# Editing a nanobody against a COX assembly protein

The target is COX assembly mitochondrial protein, from Embryophyta.

Target sequence (possibly one domain): MGSYVEQARENHVKKKVEEALRSKMKAKALMECDQYVSKYAQCATGRTFSVVWTCRKQARELNTCLHQFTNDNVLEEMKRAYMVQEEGKVSASAI

Starting nanobody, numbered sequentially rather than by an antibody scheme: QVQLQESGGGLVQAGGSLRLSCAASGNVFDLIVLGWYRQAPGKEREFVAAIDFLGITEYADSVKGRFTISRDNAKNTVYLQMNSLKPEDTAVYYCASFDEDYWGQGTQVTVSS

Predicted structure:
């Protein structure tokens, strides 16, 4: 009875934490890939037509960079780092 | 890997409206540019509209002023609002990535006279 309720709460926390980590992963990817974001934006800005075909190379280069920072391995590393950090907080709060 | 799923197709009378949705899952930041393509029976697939993650849009001439593409990055979803529909808009509509490596399964839009 209590075990089922505790698991439901833990599952909800895991989903919210995962959503937050995915958001941080996206923000880090944009920061790491800023030069490619700028190249794509420069190509795409001011064009009225053919952005899809004209800026295809710049879009592909940006996408390749973002993939390095937004894959499942990166997310799993961030989850592990989060767990270590939470253990450190628990240890620090226990005097 | 990215998965794309279209929805919102159906039967509508000429002059009517439909809104298509494209839900993306997986590594959705890979979707720098998402677009809509359509294919009518016996015709080649043609570009309809695209939007990038910055909100810059592009439209085929045949749909300008009638169709509006939009993007909700929080929901990983791209929308195509289709107004003033014509029988020639009848087609299977596909959501696809800019490099055409990722395609949805398509949603049928039928516009009756």
């Amino acid at each position: 009875m209590g075990s089922y309720v505790e698991q439901a709460r833990e599952n909800h926390v895991k989903k919210k934490v995962e959503e937050a980590l995915r958001s941080k992963m996206k923000a880090k990817a944009l920061m790491e890939c800023d030069q490619y974001v700028s190249k794509y934006a420069q190509c795409a800005t001011g064009r009225t037509f053919s952005v899809v075909w004209t800026c295809r190379k710049q879009a592909r280069e940006l996408n390749t960079c973002l993939h390095q920072f937004t894959n499942d391995n990166v997310l799993e590393e961030m989850k592990r780092a989060y767990m270590v950090q939470e253990e450190g907080k628990v240890s620090a709060s226990a005097i | 890997q990215v998965q794309l799923q279209e929805s919102g197709g159906g039967l509508v009378q000429a002059g009517g409206s439909l809104r298509l949705s494209c839900a993306a899952s997986g590594n959705v930041f890979d979707l720098i540019v998402l677009g809509w393509y359509r294919q009518a029976p016996g015709k080649e697939r043609e570009f309809v509209a695209a939007i990038d993650f910055l909100g810059i849009t592009e439209y085929a001439d045949s749909v300008k002023g009638r169709f509006t593409i939009s993007r909700d990055n929080a929901k990983n979803t791209v929308y195509l609002q289709m107004n003033s529909l014509k029988p020639e808009d009848t087609a299977v509509y596909y959501c696809a990535s800019f490099d055409e490596d990722y395609w949805g399964q398509g949603t049928q839009v039928t516009v009756s006279s």

All structures and binding outcomes here are computed predictions, with no experimental measurements behind them.

## Trial 1: p.Phe98Gly

Q: What does removing the side chain of the nanobody's CDR3 residue Phe98 do?

A: Predicted affinity is about unchanged, and the starting design stays. Neither version docks reliably, so there are no contacts to interpret.

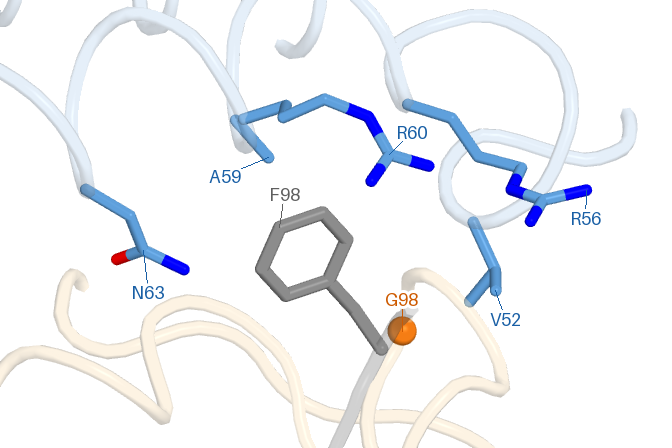
The p.Phe98Gly edit, old side chain in gray and new in orange, with target Val52, Arg56 and Ala59 in blue. Throughout, dashed lines are the polar contacts of just the one model drawn; the text counts only contacts that most of the models share.

## Trial 2: p.Leu31Arg/p.Ile32Phe/p.Leu54Phe/p.Phe98Trp

Q: How do larger side chains across all three binding loops fare?

A: They underperform in silico and are dropped. The model still cannot place the binder with confidence, leaving the loss unexplained.

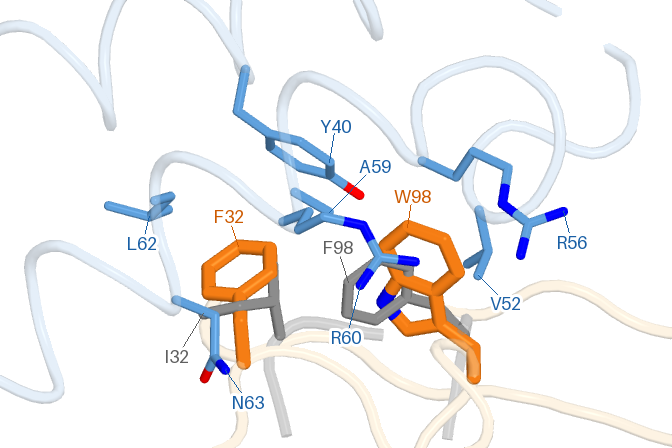
The p.Phe98Trp/p.Ile32Phe edits with target Tyr40, Val52 and Ala59.

## Trial 3: p.Phe53Leu/p.Leu54Glu

Q: What if CDR2 loses an aromatic ring and acquires a negative charge?

A: The variant is predicted to bind worse than the start, which is retained. Without a dependable pose, contacts cannot say why.

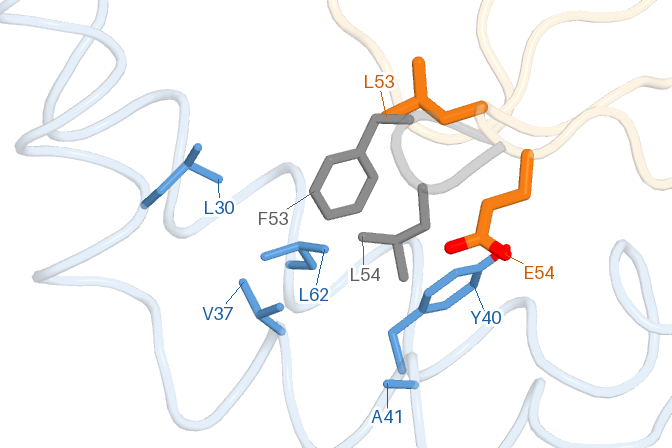
The p.Phe53Leu/p.Leu54Glu edits with target Tyr40, Ala41 and Leu62.

## Trial 4: p.Asp30Tyr

Q: What happens when tyrosine replaces Asp30 in CDR1?

A: Predicted affinity rises, making this the best design so far. The binder now has a credible pose, with Tyr30 against target Leu30 and Leu66. An aromatic ring probably suits these hydrophobic helix residues better than a carboxylate, which is costly to remove from water.

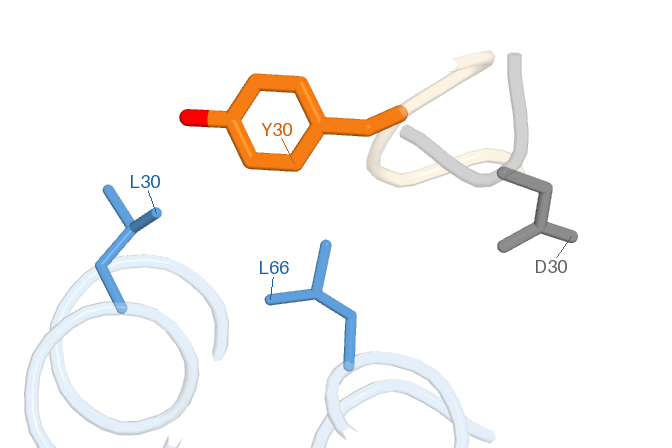
The p.Asp30Tyr edit with target Leu30 and Leu66, the old binder laid onto the new pose.

## Trial 5: p.Asp99Gln

Q: Does a longer, neutral side chain at CDR3 position 99 matter?

A: Predicted binding stays level, and the edit is not kept. Asp99 grazes target Ala59, Arg60 and Asn63, whereas Gln99 rests against Ala59. That closer contact apparently adds little.

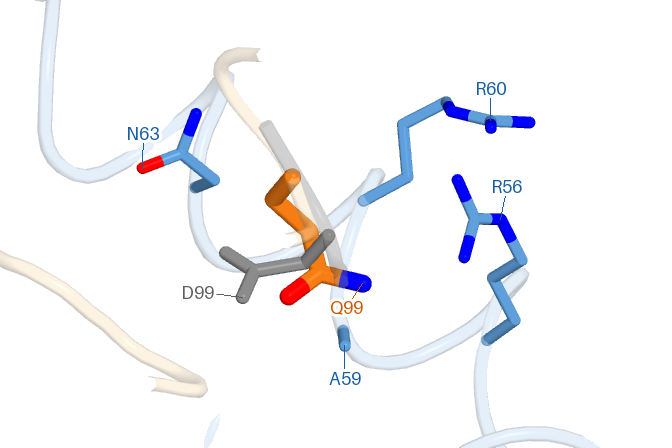
The p.Asp99Gln edit with target Ala59, Arg60 and Asn63.

## Trial 6: p.Asp52Ile/p.Phe98Leu

Q: How does the binder respond to aliphatic residues at its positions 52 and 98?

A: Predicted affinity falls, so both edits are discarded. Beforehand, Asp52 hydrogen-bonds to target Tyr40, and Phe98 lies against target Val52 and Trp53. Afterwards, the pose is uncertain. Isoleucine's side chain cannot make that hydrogen bond, a plausible cause, although neither edit is tested alone.

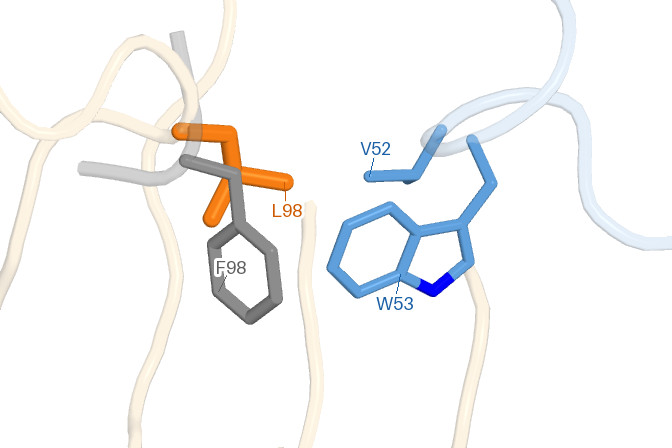
The p.Phe98Leu edit with target Val52 and Trp53.

## Trial 7: p.Phe98Ile

Q: What does isoleucine do in place of binder Phe98?

A: It performs about equally in silico, and Phe98 stays. Ile98 loses the contact with target Trp53 but keeps target Val52 and a backbone hydrogen bond to target Arg56. The ring therefore seems dispensable here.

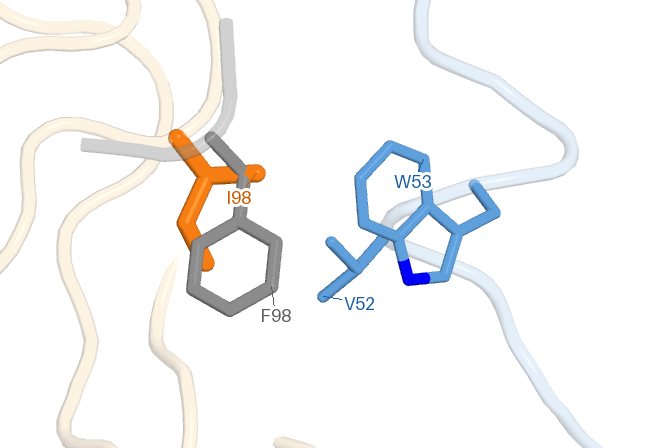
The p.Phe98Ile edit with target Val52 and Trp53.

## Trial 8: p.Asp52Tyr/p.Phe53Trp/p.Leu54Val/p.Glu58Tyr

Q: What comes of making CDR2 more aromatic and less acidic?

A: The result is a large predicted loss, and the edits are dropped. In the best design so far, binder Asp52, Phe53 and Leu54 gather around target Tyr40, while Glu58 hydrogen-bonds to the target backbone at Ser50, Val51 and Val52. The variant has no reliable placement. Bulky rings may crowd this patch and disrupt its polar bonds, but no single edit can be blamed.

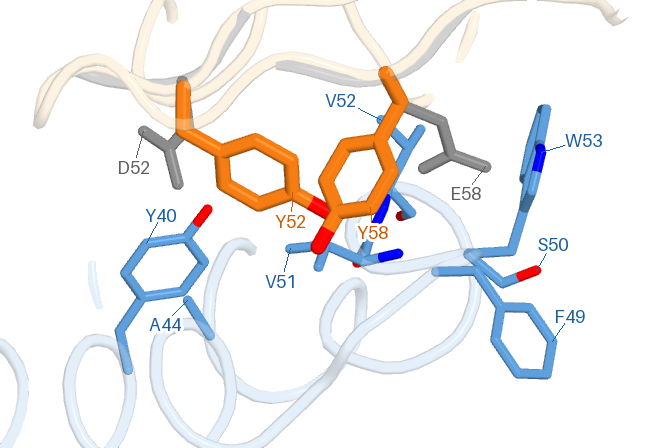
The p.Glu58Tyr/p.Asp52Tyr edits with target Tyr40, Ser50 and Val52, the variant laid onto the earlier pose.

## Trial 9: p.Phe29Thr/p.Ile56Met

Q: What if binder position 29 shrinks to threonine while 56 becomes methionine?

A: Predicted affinity hardly moves, and neither edit is adopted. Phe29 contacts target Lys26, Ala29, Leu30, Leu66 and Thr70, while Thr29 meets His67 instead. Ile56 sits against target Ala44 and Val51, while Met56 only brushes Ala44 and Arg47. The contacts do not explain why this reduced packing costs so little.

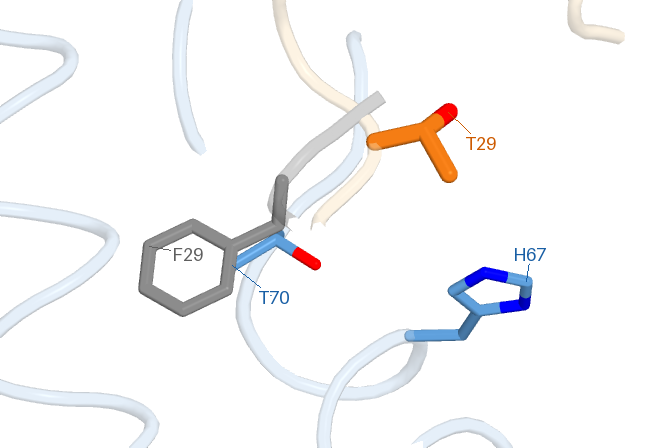
The p.Phe29Thr edit with target His67 and Thr70, the old binder laid onto the new pose.

## Trial 10: p.Phe29Tyr/p.Glu58Pro

Q: How does a hydroxyl on binder Phe29 combine with proline at 58?

A: The prediction is roughly a tie, so the pair is set aside. Tyr29 lies against target Met25, Thr70 and Asn71 and hydrogen-bonds to target Asp72, which loses its bond with binder Asn27. Pro58 touches target Phe49 and Val51 but lacks glutamate's bonds to the target backbone. A gain and a loss may be cancelling.

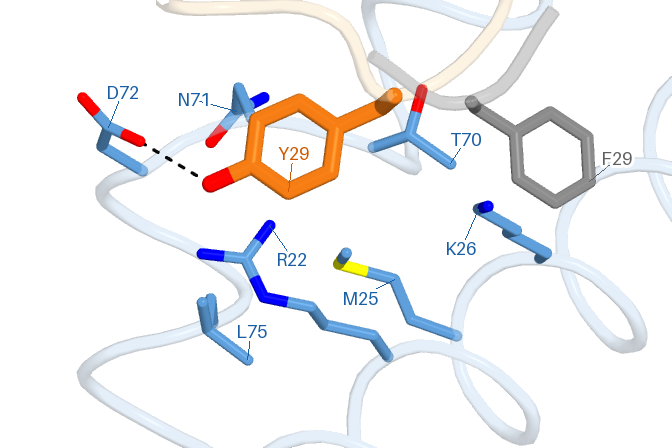
The p.Phe29Tyr edit with target Met25, Thr70, Asn71 and Asp72.

## Trial 11: p.Ile32Val/p.Ile56Asn

Q: What follows when two binder isoleucines become valine and asparagine?

A: Predicted affinity increases, and both edits carry forward. Val32 keeps isoleucine's contacts with target Tyr40, Ala59, Leu62 and Asn63. Asn56 gives up target Val51 and only skims Ala44. Meanwhile, binder Tyr30 trades target Leu30 for Asn63 and His67. The smaller valine may let CDR1 settle better, though the two edits' effects cannot be separated.

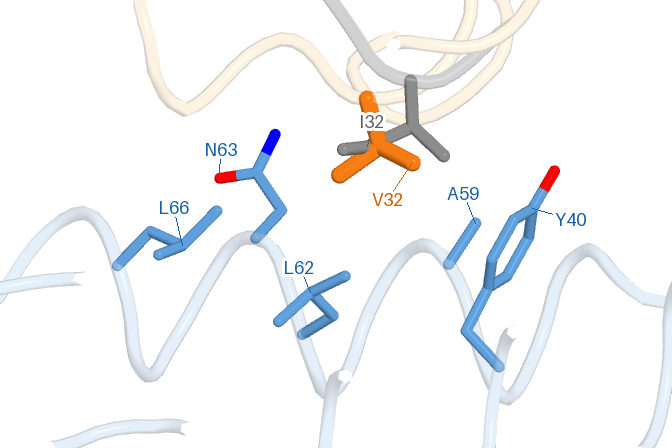
The p.Ile32Val edit with target Tyr40, Ala59, Leu62 and Asn63.

## Trial 12: p.Glu58Asn

Q: What is the effect of a shorter, neutral residue at binder position 58?

A: The design is predicted to bind worse, so Glu58 remains. Glutamate hydrogen-bonds to the backbone of target Ser50, Val51 and Val52, whereas Asn58 scarcely reaches Ser50 and Val52. Those lost bonds probably account for the decline, consistent with a trade-off in trial 10.

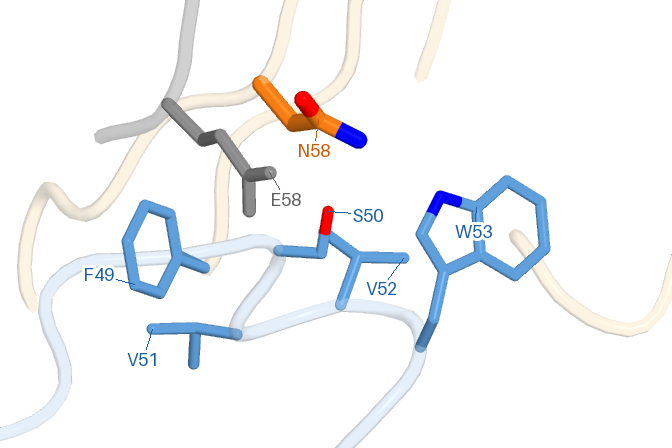
The p.Glu58Asn edit with target Ser50, Val51 and Val52.

## Trial 13: p.Val32Leu

Q: How does leucine compare with valine at binder position 32?

A: It underperforms in silico, and valine stays. Leu32 retains target Ala59, Leu62 and Asn63 but loses Tyr40. Valine and isoleucine both branch next to the backbone and both contact that tyrosine, suggesting that shape matters alongside hydrophobicity.

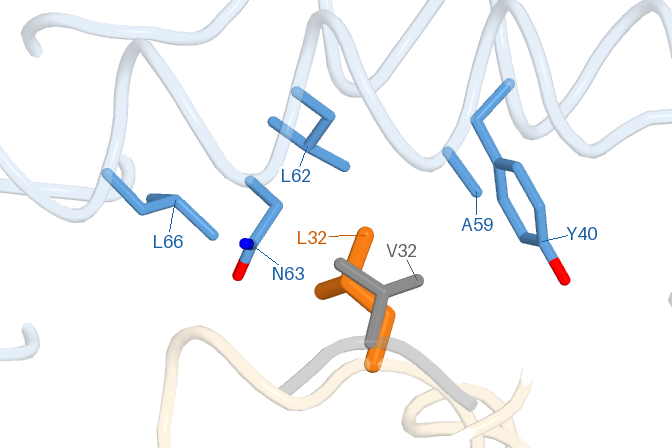
The p.Val32Leu edit with target Tyr40, Ala59, Leu62 and Asn63.

## Trial 14: p.Asp99Gln/p.Glu100Tyr

Q: What happens when two neighboring CDR3 acids are replaced?

A: There is no clear predicted gain or loss, and the pair is not retained. Gln99 contacts target Ala59, Arg60 and Asn63 without aspartate's hydrogen bonds. Tyr100 exchanges glutamate's bond to target Asn63 for one to the Thr64 backbone, and reaches His67. Binder Tyr30 loses target Asn63 and His67, so the changes may offset one another.

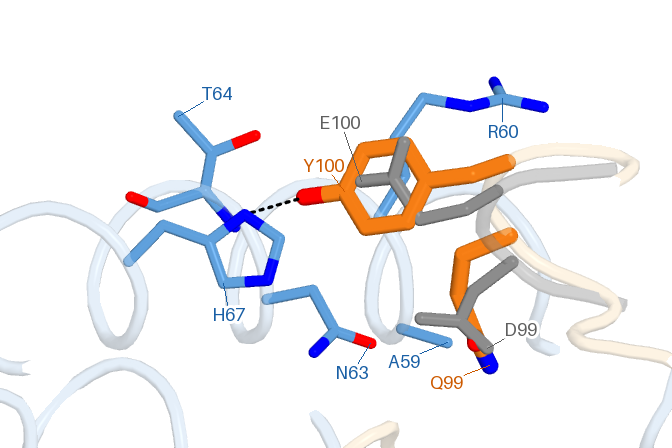
The p.Asp99Gln/p.Glu100Tyr edits with target Arg60, Asn63, Thr64 and His67.

## Trial 15: p.Val32Phe

Q: What does an aromatic ring do at binder position 32?

A: Predicted affinity falls sharply, and the edit is rejected. Val32 nestles among target Tyr40, Ala59, Leu62 and Asn63, but with Phe32 the binder no longer docks convincingly. The ring is probably too large for this site.

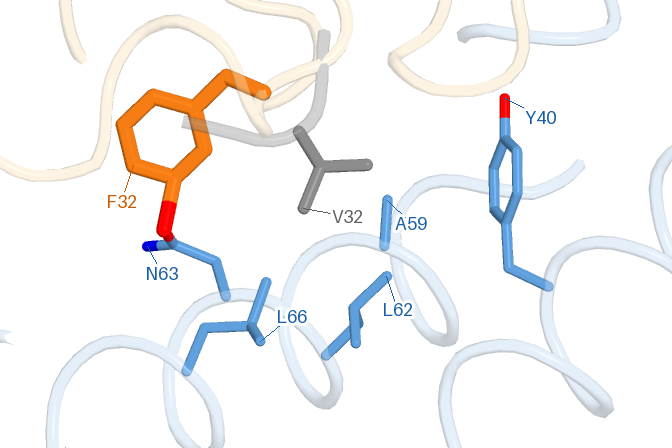
The p.Val32Phe edit with target Tyr40, Ala59, Leu62 and Asn63.

## Trial 16: p.Phe29Tyr/p.Val33Ile/p.Asp99Gln/p.Glu100Tyr

Q: How do three previously tried edits fare alongside isoleucine at binder position 33?

A: They bring a large predicted gain, and all four enter the best design so far. Where Phe29 touches target Lys26, Leu30 and Leu66, Tyr29 lies against Met25, Thr70, Asn71, Asp72 and Leu75. It hydrogen-bonds to target Asp72 and, through its backbone, to Lys26. Ile33 keeps valine's contact with target Val52 and adds Tyr40 and Ala59.

Unlike in trial 14, Gln99 preserves the hydrogen bonds to target Arg60 and Asn63, while Tyr100 again bonds to the target's Thr64 backbone. Fuller packing at 33, or having Tyr29 with Glu58 intact, could explain the gain, but neither is isolated.

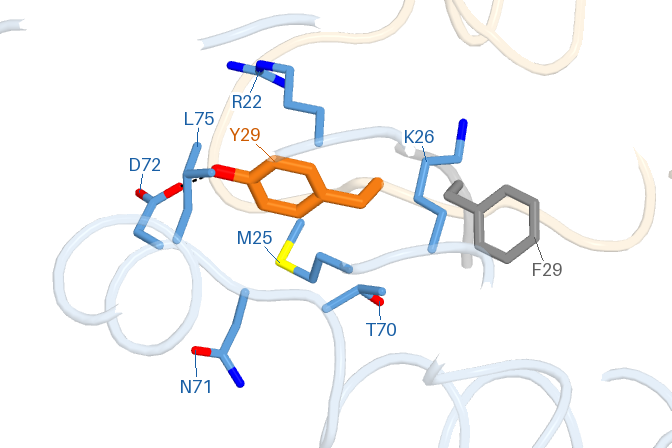
The p.Phe29Tyr edit with target Met25, Lys26, Asp72 and Leu75.

## Trial 17: p.Asn27Tyr/p.Tyr29Gln/p.Glu58Val/p.Gln99Trp

Q: What if the binder's tyrosine moves from 29 to 27, with glutamine at 29, valine at 58 and tryptophan at 99?

A: Predicted affinity decreases steeply, and nothing is kept. The pose shifts: Tyr27 takes over Tyr29's patch around target Asp72, and Gln29 moves to target Asn63, Leu66 and His67. Val58 lacks glutamate's bonds to the target backbone, and Trp99 meets target Arg56 instead of bonding to Arg60 and Asn63. Binder Tyr30 also loses target Lys26 and Leu30. Together, these losses probably outweigh the new contacts.

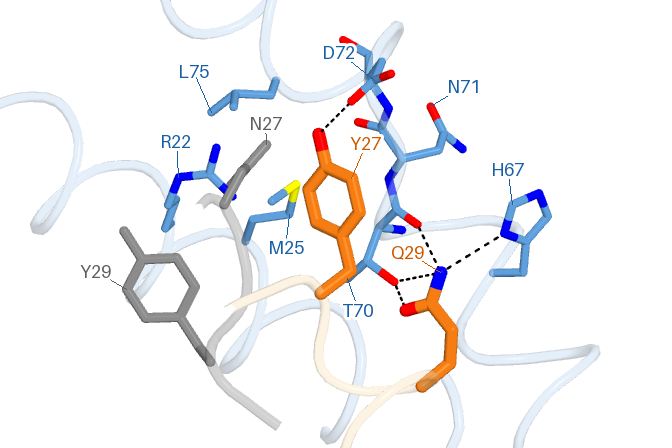
The p.Tyr29Gln/p.Asn27Tyr edits with target Met25, His67, Thr70 and Asp72, the old binder laid onto the new pose.

## The resulting design: p.Phe29Tyr/p.Asp30Tyr/p.Ile32Val/p.Val33Ile/p.Ile56Asn/p.Asp99Gln/p.Glu100Tyr

The overall best design comes from trial 16 and includes the edits from trials 4 and 11. It is predicted to bind far better than the start, with a confidently modelled interface.

Final sequence: QVQLQESGGGLVQAGGSLRLSCAASGNVYYLVILGWYRQAPGKEREFVAAIDFLGNTEYADSVKGRFTISRDNAKNTVYLQMNSLKPEDTAVYYCASFQYDYWGQGTQVTVSS

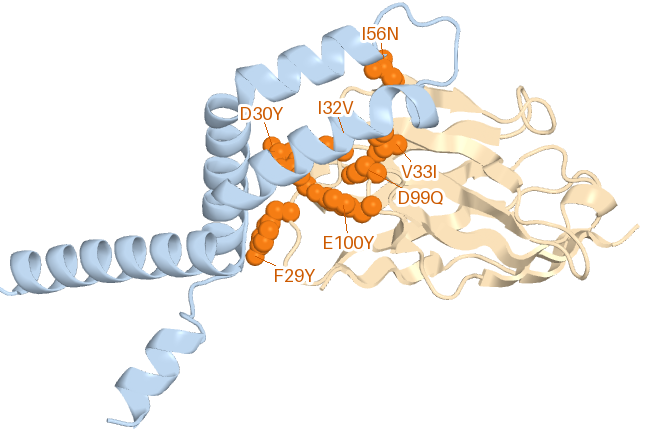
The whole final complex, target in pale blue and binder in pale orange, with side chains that differ from the start as orange spheres.

## What this target wants from a binder

In CDR1, the predictions favor tyrosine at 30 against target Leu30 and Leu66, the only gain traced to a single edit. Position 32 suits a compact valine beside target Tyr40 and Leu62. As part of a combination, they also favor Tyr29 bonding to target Asp72 and Ile33 reaching target Tyr40, Val52 and Ala59.

In CDR2, they favor keeping Glu58, whose long acidic side chain reaches the target backbone at Val51 and Val52. Binder Asp52, Phe53 and Leu54 also seem worth preserving around target Tyr40, though that evidence comes from grouped edits.

In CDR3, position 98 accepts phenylalanine or isoleucine against target Val52. Gln99 and Tyr100 offer packing and hydrogen bonds along the target helix from Arg60 to Thr64, but show no predicted gain as a pair alone. The unedited Asp101 forms a salt bridge with target Arg56.

The predictions argue against leucine and especially phenylalanine at binder position 32, asparagine at 58, loading CDR2 with bulky aromatics, and combinations that give up established hydrogen bonds in several loops at once.